The target is a copper-binding protein from Vitreimonas sp.

Target sequence, possibly a single domain: VPQSAEGVGVVRAIDARNNRITIAHEPIPALGWPSMVMAFQVHSADLLTGIAVGNRVNFTLVNHNGQPMVSALQAQR

Starting minibinder: MTEEEFLELLKSFGIVISSESLKKMLSSPKGIDHLINVIEAAFFDDSEEQRRIKAKMKAYLNYLKKLNQ

Backbone model:
């Protein structure tokens, strides 16, 4: 499993209380993943600042103890 | 287990994949391995129920992988 992978998608839900974000993402070829909707843990709440449902985002997933975790998250302009 | 039942289990854990994409992933051992990785990634808690469902889904996928050999 790669140490990191990059993705793009549209935010479907934000659960700030649990530091989770649900993204309808485009394929992530580095992981062999198709388009899908999936929830991810976010490394810190600061990453969610300025992010809203409906935003198109670029994000980075890192392997944290066998679980993907969003380590970078930025709204596209 | 059927493909439709598998899709519903994924959906119950908040994972939505189209039937077309699922069929494509299931068509090769490599695609099946990727889907196993999705399932491993998706479960955030370690409840007994989620472990049982995860194991059932993985068993189904491994069975399908054996059939393609």
């Amino acid at each position: 499993v790669p140490q990191s992978a990059e993705g793009v998608g549209v935010v479907r839900a934000i659960d700030a209380r649990n530091n989770r974000i649900t993204i309808a993402h485009e394929p992530i070829p580095a992981l062999g993943w198709p388009s899908m909707v999936m929830a991810f843990q976010v490394h810190s709440a600061d990453l969610l600042t300025g992010i809203a449902v409906g935003n198109r985002v670029n994000f980075t997933l890192v392997n944290h103890n066998g679980q993907p975790m969003v380590s970078a998250l930025q709204a596209q302009r | 287990m059927t493909e439709e039942e598998f899709l519903e289990l994924l959906k119950s854990f908040g994972i939505v994949i189209s039937s077309e994409s699922l069929k494509k992933m299931l068509s090769s051992p490599k695609g099946i391995d990727h889907l196993i990785n999705v399932i491993e990634a998706a479960f955030f808690d370690d409840s007994e129920e989620q472990r049982r469902i995860k194991a059932k889904m993985k068993a189904y996928l491994n069975y399908l992988k054996k059939l393609n050999q």

All structures and effects on binding here are computed predictions, not measurements.

In the first trial, E40P/A41M/A42Y is predicted to cost a great deal of affinity. In the starting design, which is the initial reference, binder Glu40 has a backbone hydrogen bond with target Gln67, Ala41 rests against target Trp33 and Pro68, and Ala42 grazes target Met38. The variant cannot be placed reliably. Proline may distort the binder's third helix, or the larger side chains may not fit.

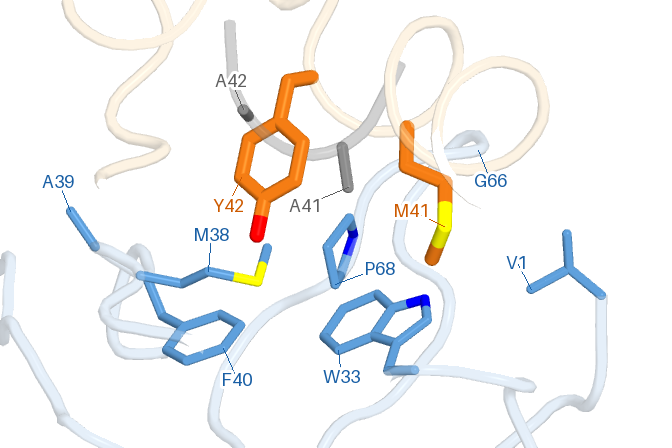
A41M and A42Y near target Trp33, Met38 and Pro68, with old side chains gray, new ones orange and target residues blue. These views use one predicted model apiece and draw its polar contacts as dashes; a bond that most other predictions lack is treated as absent in the text.

For A42F, the computed call is much weaker binding. Binder Ala42 sits in the loop after the third helix, and phenylalanine there leaves no dependable binding geometry. Its light touch on target Met38 probably does not mean there is room for a ring.

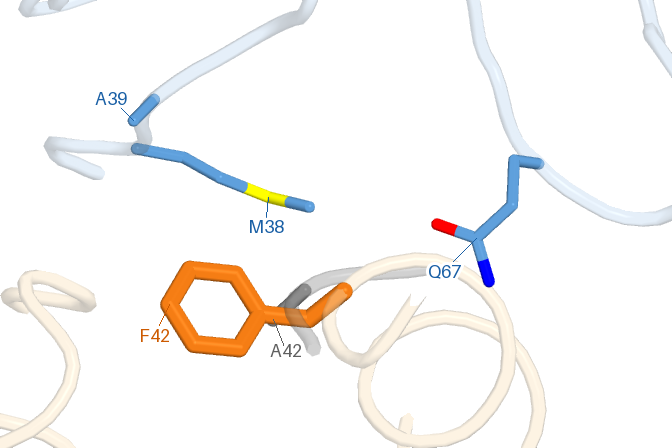
A42F laid onto the reference pose, near target Met38, Ala39 and Gln67.

If you make H34Y/N37Q/V38Q, predicted binding drops sharply and the complex becomes uncertain. In the reference, binder His34 hydrogen-bonds to the backbone of target Leu31, Asn37 brushes target Trp33, and Val38 packs against target Trp33 and Met36. Putting polar glutamine against that hydrophobic pair is a plausible cause, though it is not tested alone.

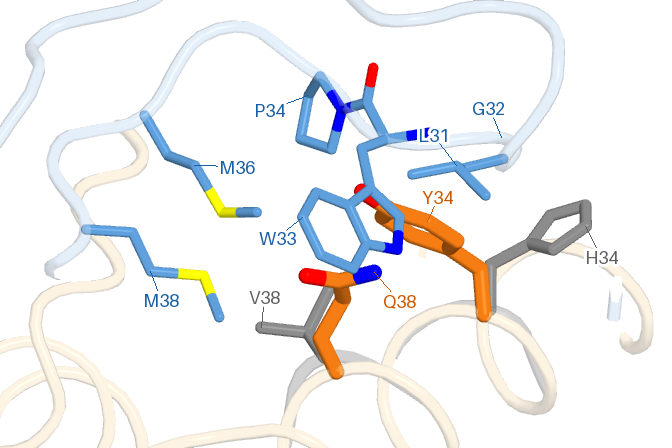
H34Y and V38Q laid onto the reference pose, near target Leu31, Trp33 and Met36.

The S21N/M25V/F43A variant is predicted to perform far worse than the reference. On the binder's second helix, position 21 trades packing on target Pro34 for a hydrogen bond to target Ser35, while Val25 keeps the Pro34 contact. Binder residue 43 has no consistent contact before or after. Thinner cover over the proline may matter, but the contacts do not settle it.

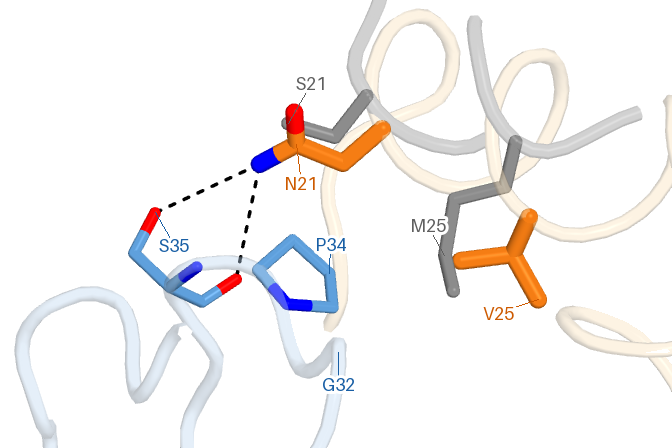
S21N and M25V beside target Gly32, Pro34 and Ser35.

A42S is expected to leave binding about as it is, and is not kept. Binder Ser42 skims target Met38 as alanine does, along with target Ala39 and Gln67. Set beside A42F, this suggests that small size matters more here than polarity.

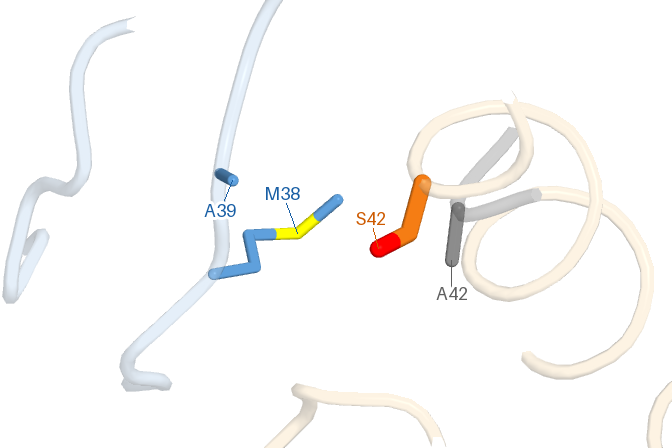
A42S beside target Met38 and Ala39.

With V16P, much of the predicted affinity is lost. Binder loop residue Val16 packs against Val37, on a target strand, and their backbones share a hydrogen bond. Proline has no amide hydrogen and restricts the backbone, so it probably breaks this pairing. No convincing complex emerges.

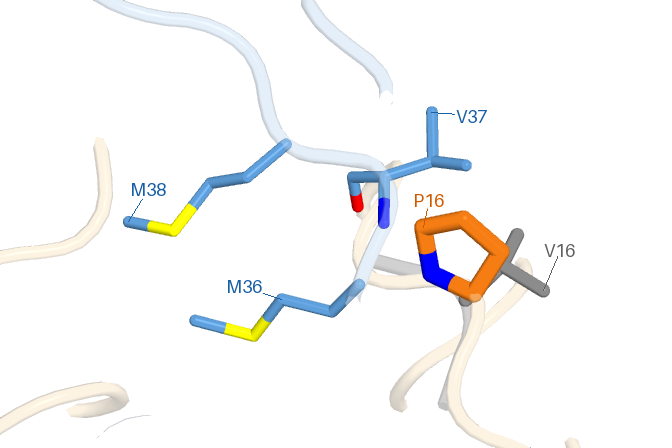
V16P laid onto the reference pose, beside target Met36, Val37 and Met38.

The computed call on N37L is much stronger binding. Where binder Asn37 only brushes target Trp33, leucine packs against target Val1, Trp33 and Pro68, likely giving this nonpolar patch the partner it needs. Binder Ile17 also reaches target Pro34, His34 shifts its hydrogen bond from target Leu31 to Trp33, and Glu40 loses its bond with target Gln67. This variant becomes the reference.

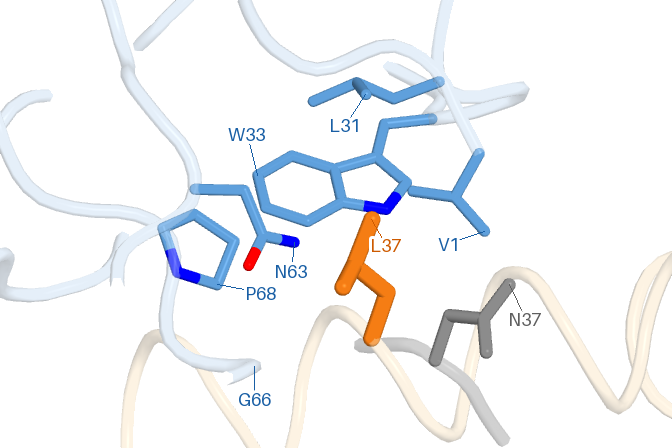
N37L among target Val1, Leu31, Trp33 and Pro68.

Make V16T/H34N/F44T, and predicted binding goes up. Binder Thr16, branched like valine, preserves the pairing with target Val37. Binder Asn34 keeps the backbone hydrogen bond with target Trp33 but gives up packing on target Leu31 and Gly32, while Leu37 loses target Val1.

Binder Phe44 lies on target Arg20, Ala39, Phe40 and Gln41, whereas Thr44 only grazes Arg20. Binder Phe43 steps in, packing on target Arg20 and Phe40 and pairing its backbone with target Ala39. That handover may explain the gain, but no change is isolated. All three carry into the new reference.

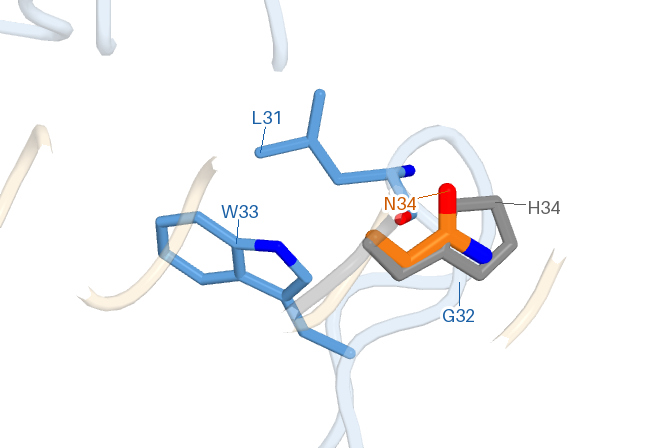
H34N beside target Leu31, Gly32 and Trp33.

G14I/M25T/N34M is modelled to perform much worse than the reference, with no trustworthy placement on the target. Binder Gly14 lies lightly along target Val37 to Ala39, where isoleucine may be too bulky. The other changes shorten binder Met25 over target Pro34 and replace Asn34 beside target Trp33, so the cause remains open.

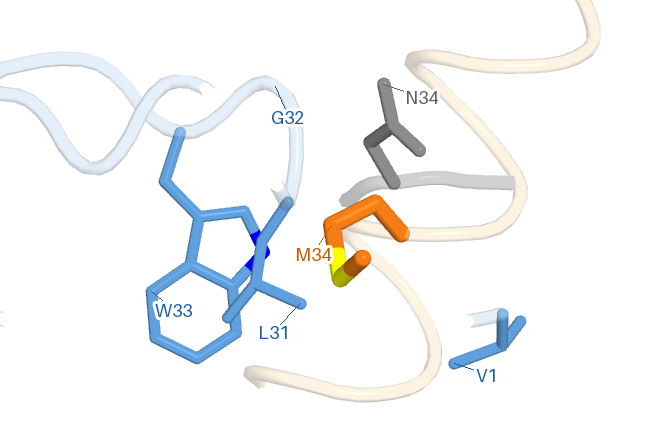
N34M laid onto the reference pose, near target Leu31, Gly32 and Trp33.

N34H/L37Y/T44L is expected to weaken binding greatly. Binder His34 regains target Leu31 and Gly32, Tyr37 extends to target Val1, Leu31 and Gln67, and Leu44 packs on target Arg20 and Ala39. However, binder Ala41 leaves target Trp33, and Phe43 loses its Arg20 packing and its backbone bond with Ala39. Histidine works alongside Leu37 in the N37L variant, so the likelier problems are tyrosine's bulk or Leu44 competing with Phe43.

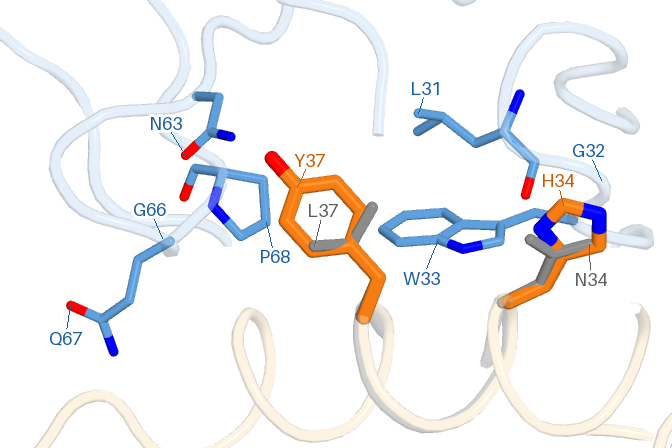
L37Y and N34H near target Leu31, Trp33, Gln67 and Pro68.

With S21D, predicted affinity is neither gained nor lost to any clear degree, and the reference stands. Binder Asp21 rests on target Pro34 as serine does, so this position appears to tolerate a negative charge.

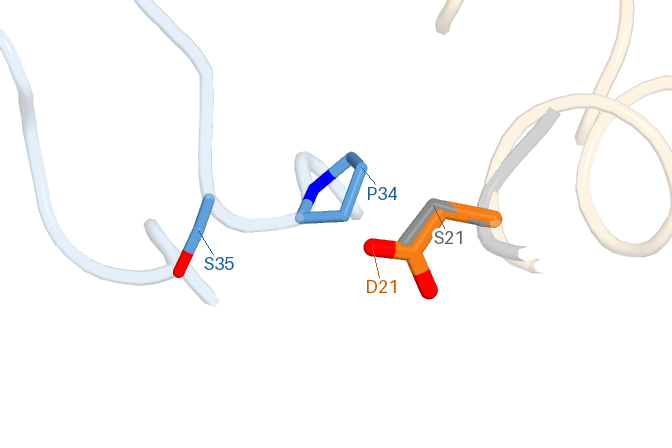
S21D beside target Pro34 and Ser35.

For S21A/N34Y/L37F, the computed call is far weaker binding. Binder Ala21 stays on target Pro34, Tyr34 covers target Val1 and Leu31 to Trp33, and Phe37 adds target Val1, Gly66 and Gln67. Meanwhile binder Ala41 loses target Trp33, and Phe43 loses target Phe40 and the backbone bond with Ala39. The added rings may unseat the helix, although neither is tested separately.

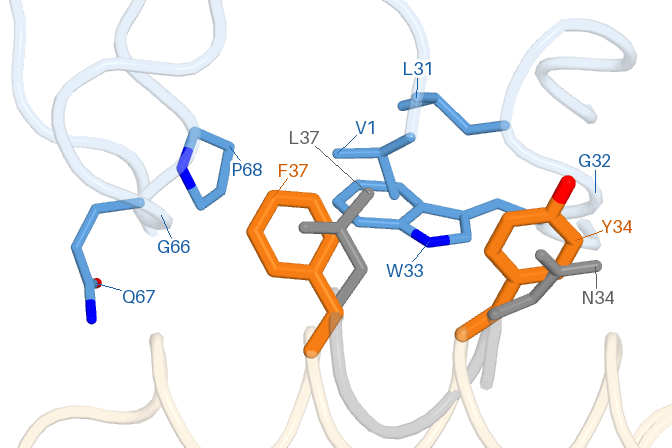
L37F and N34Y near target Val1, Leu31, Trp33 and Pro68.

If you make I17E/A42I/F43I, predicted binding falls steeply and no reliable arrangement is found. Any of the changes could be responsible. Binder Ile17 gives way to a charge against nonpolar target Pro34 and Met36, position 42 again gains bulk, and position 43 loses the ring that lies on target Arg20, Phe40 and Gln41.

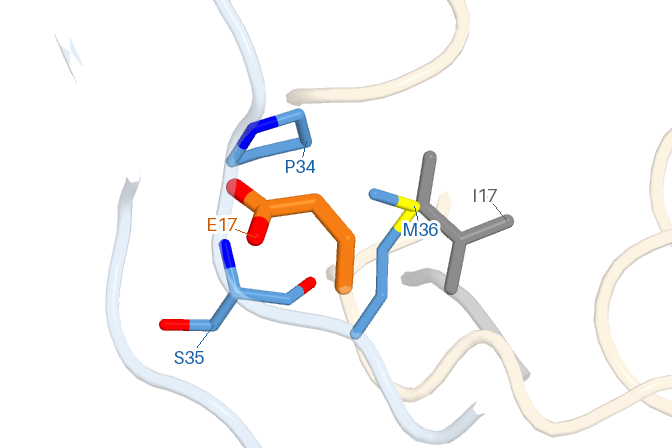
I17E laid onto the reference pose, beside target Pro34, Ser35 and Met36.

The F13N variant is predicted to perform on par with the reference and is not kept. Neither side chain, on the binder's first helix, holds a contact with the target. Binder Ala42 gains a backbone hydrogen bond with target Arg20, and Thr44 packs on target Gln41. Binder Ala41 and Phe43 lose the same contacts as in N34H/L37Y/T44L, so those losses alone probably do not explain that variant's decline.

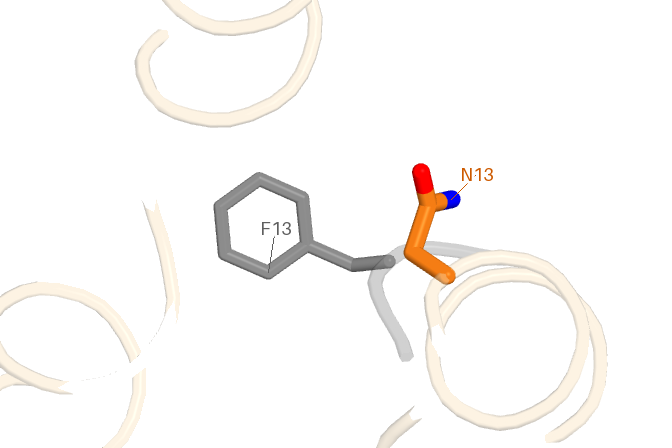
F13N, with no target residue close enough to be drawn.

S12N/V38A/I39V is expected to leave binding roughly unchanged, so the reference stays. Binder positions 12 and 39 make no lasting target contact, while Ala38 keeps target Trp33 and Met38 but lets go of Met36. Gains elsewhere may compensate: binder Gly14 pairs its backbone with target Ala39, Leu37 regains target Val1, and Phe43 reaches target Asn18.

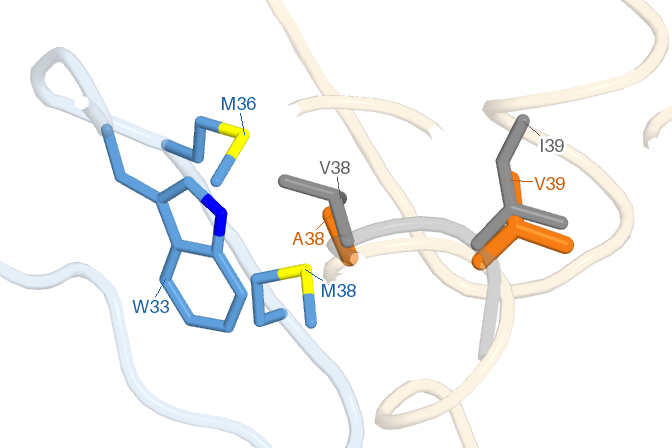
V38A and I39V, with target Trp33, Met36 and Met38.

As a result of I15D/E40D/F43Y, predicted affinity falls substantially, and the binder has no well-defined position. Binder Ile15 lightly touches target Met36 to Met38, a nonpolar stretch that may disfavor aspartate. Binder Glu40 only skims target Gly66 to Pro68, but aspartate suits a helix less well. The hydroxyl added to binder Phe43 could also disturb its fit against target Arg20 and Phe40. These effects cannot be separated.

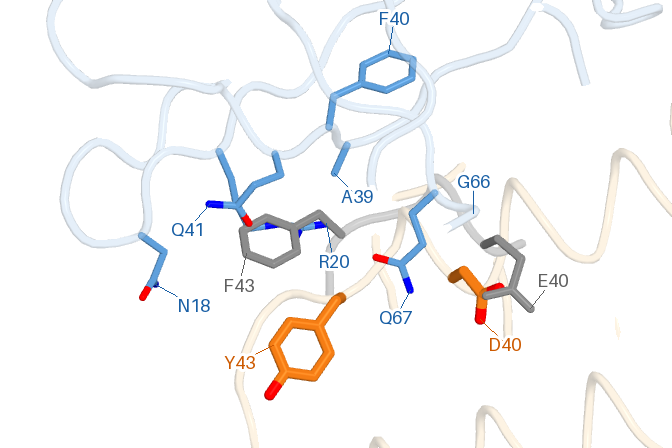
F43Y and E40D laid onto the reference pose, near target Arg20, Phe40, Gln41 and Gln67.

The best design overall is V16T/H34N/N37L/F44T, which has a confidently modelled interface and is predicted to bind far better than the start.

Final sequence: MTEEEFLELLKSFGITISSESLKKMLSSPKGIDNLILVIEAAFTDDSEEQRRIKAKMKAYLNYLKKLNQ

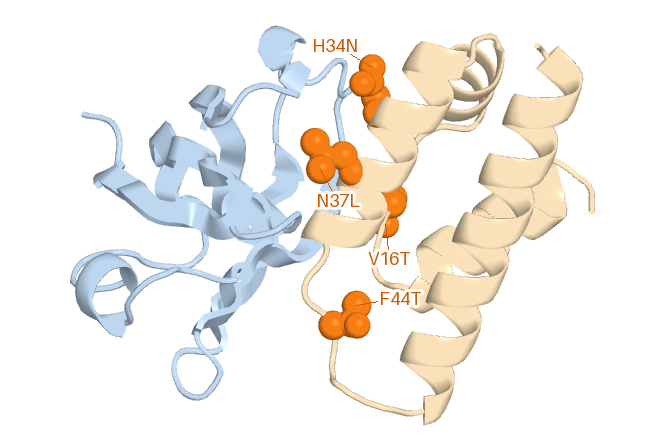
The final complex, with the target pale blue, the binder pale orange and side chains that differ from the start shown as orange spheres.

The predictions favor moderately sized nonpolar side chains around target Trp33 and Pro68. Leucine at binder position 37 is the clearest gain, supported by valine at 38 and alanine at 41, while asparagine or histidine at 34 bonds with Trp33 through a backbone hydrogen bond. Binder Ile17 and Met25 cover target Pro34, with Ile17 also on Met36, and position 21 accepts serine or aspartate.

They also favor backbone pairing with the target's strand, through valine or threonine at binder position 16 against Val37 and through binder Phe43 against Ala39. Phe43 also packs on target Arg20 and Phe40, a role it takes up in the design with threonine at 44. Binder position 42 is best kept small.

The clearest things to avoid are proline at binder position 16 and phenylalanine at 42. Aromatic rings at 37, tyrosine at 34, shorter side chains at 25 and acids at 15 or 17 also accompany large predicted losses, though only in combination with other changes. Extra contacts alone do not signal better predicted binding to this target.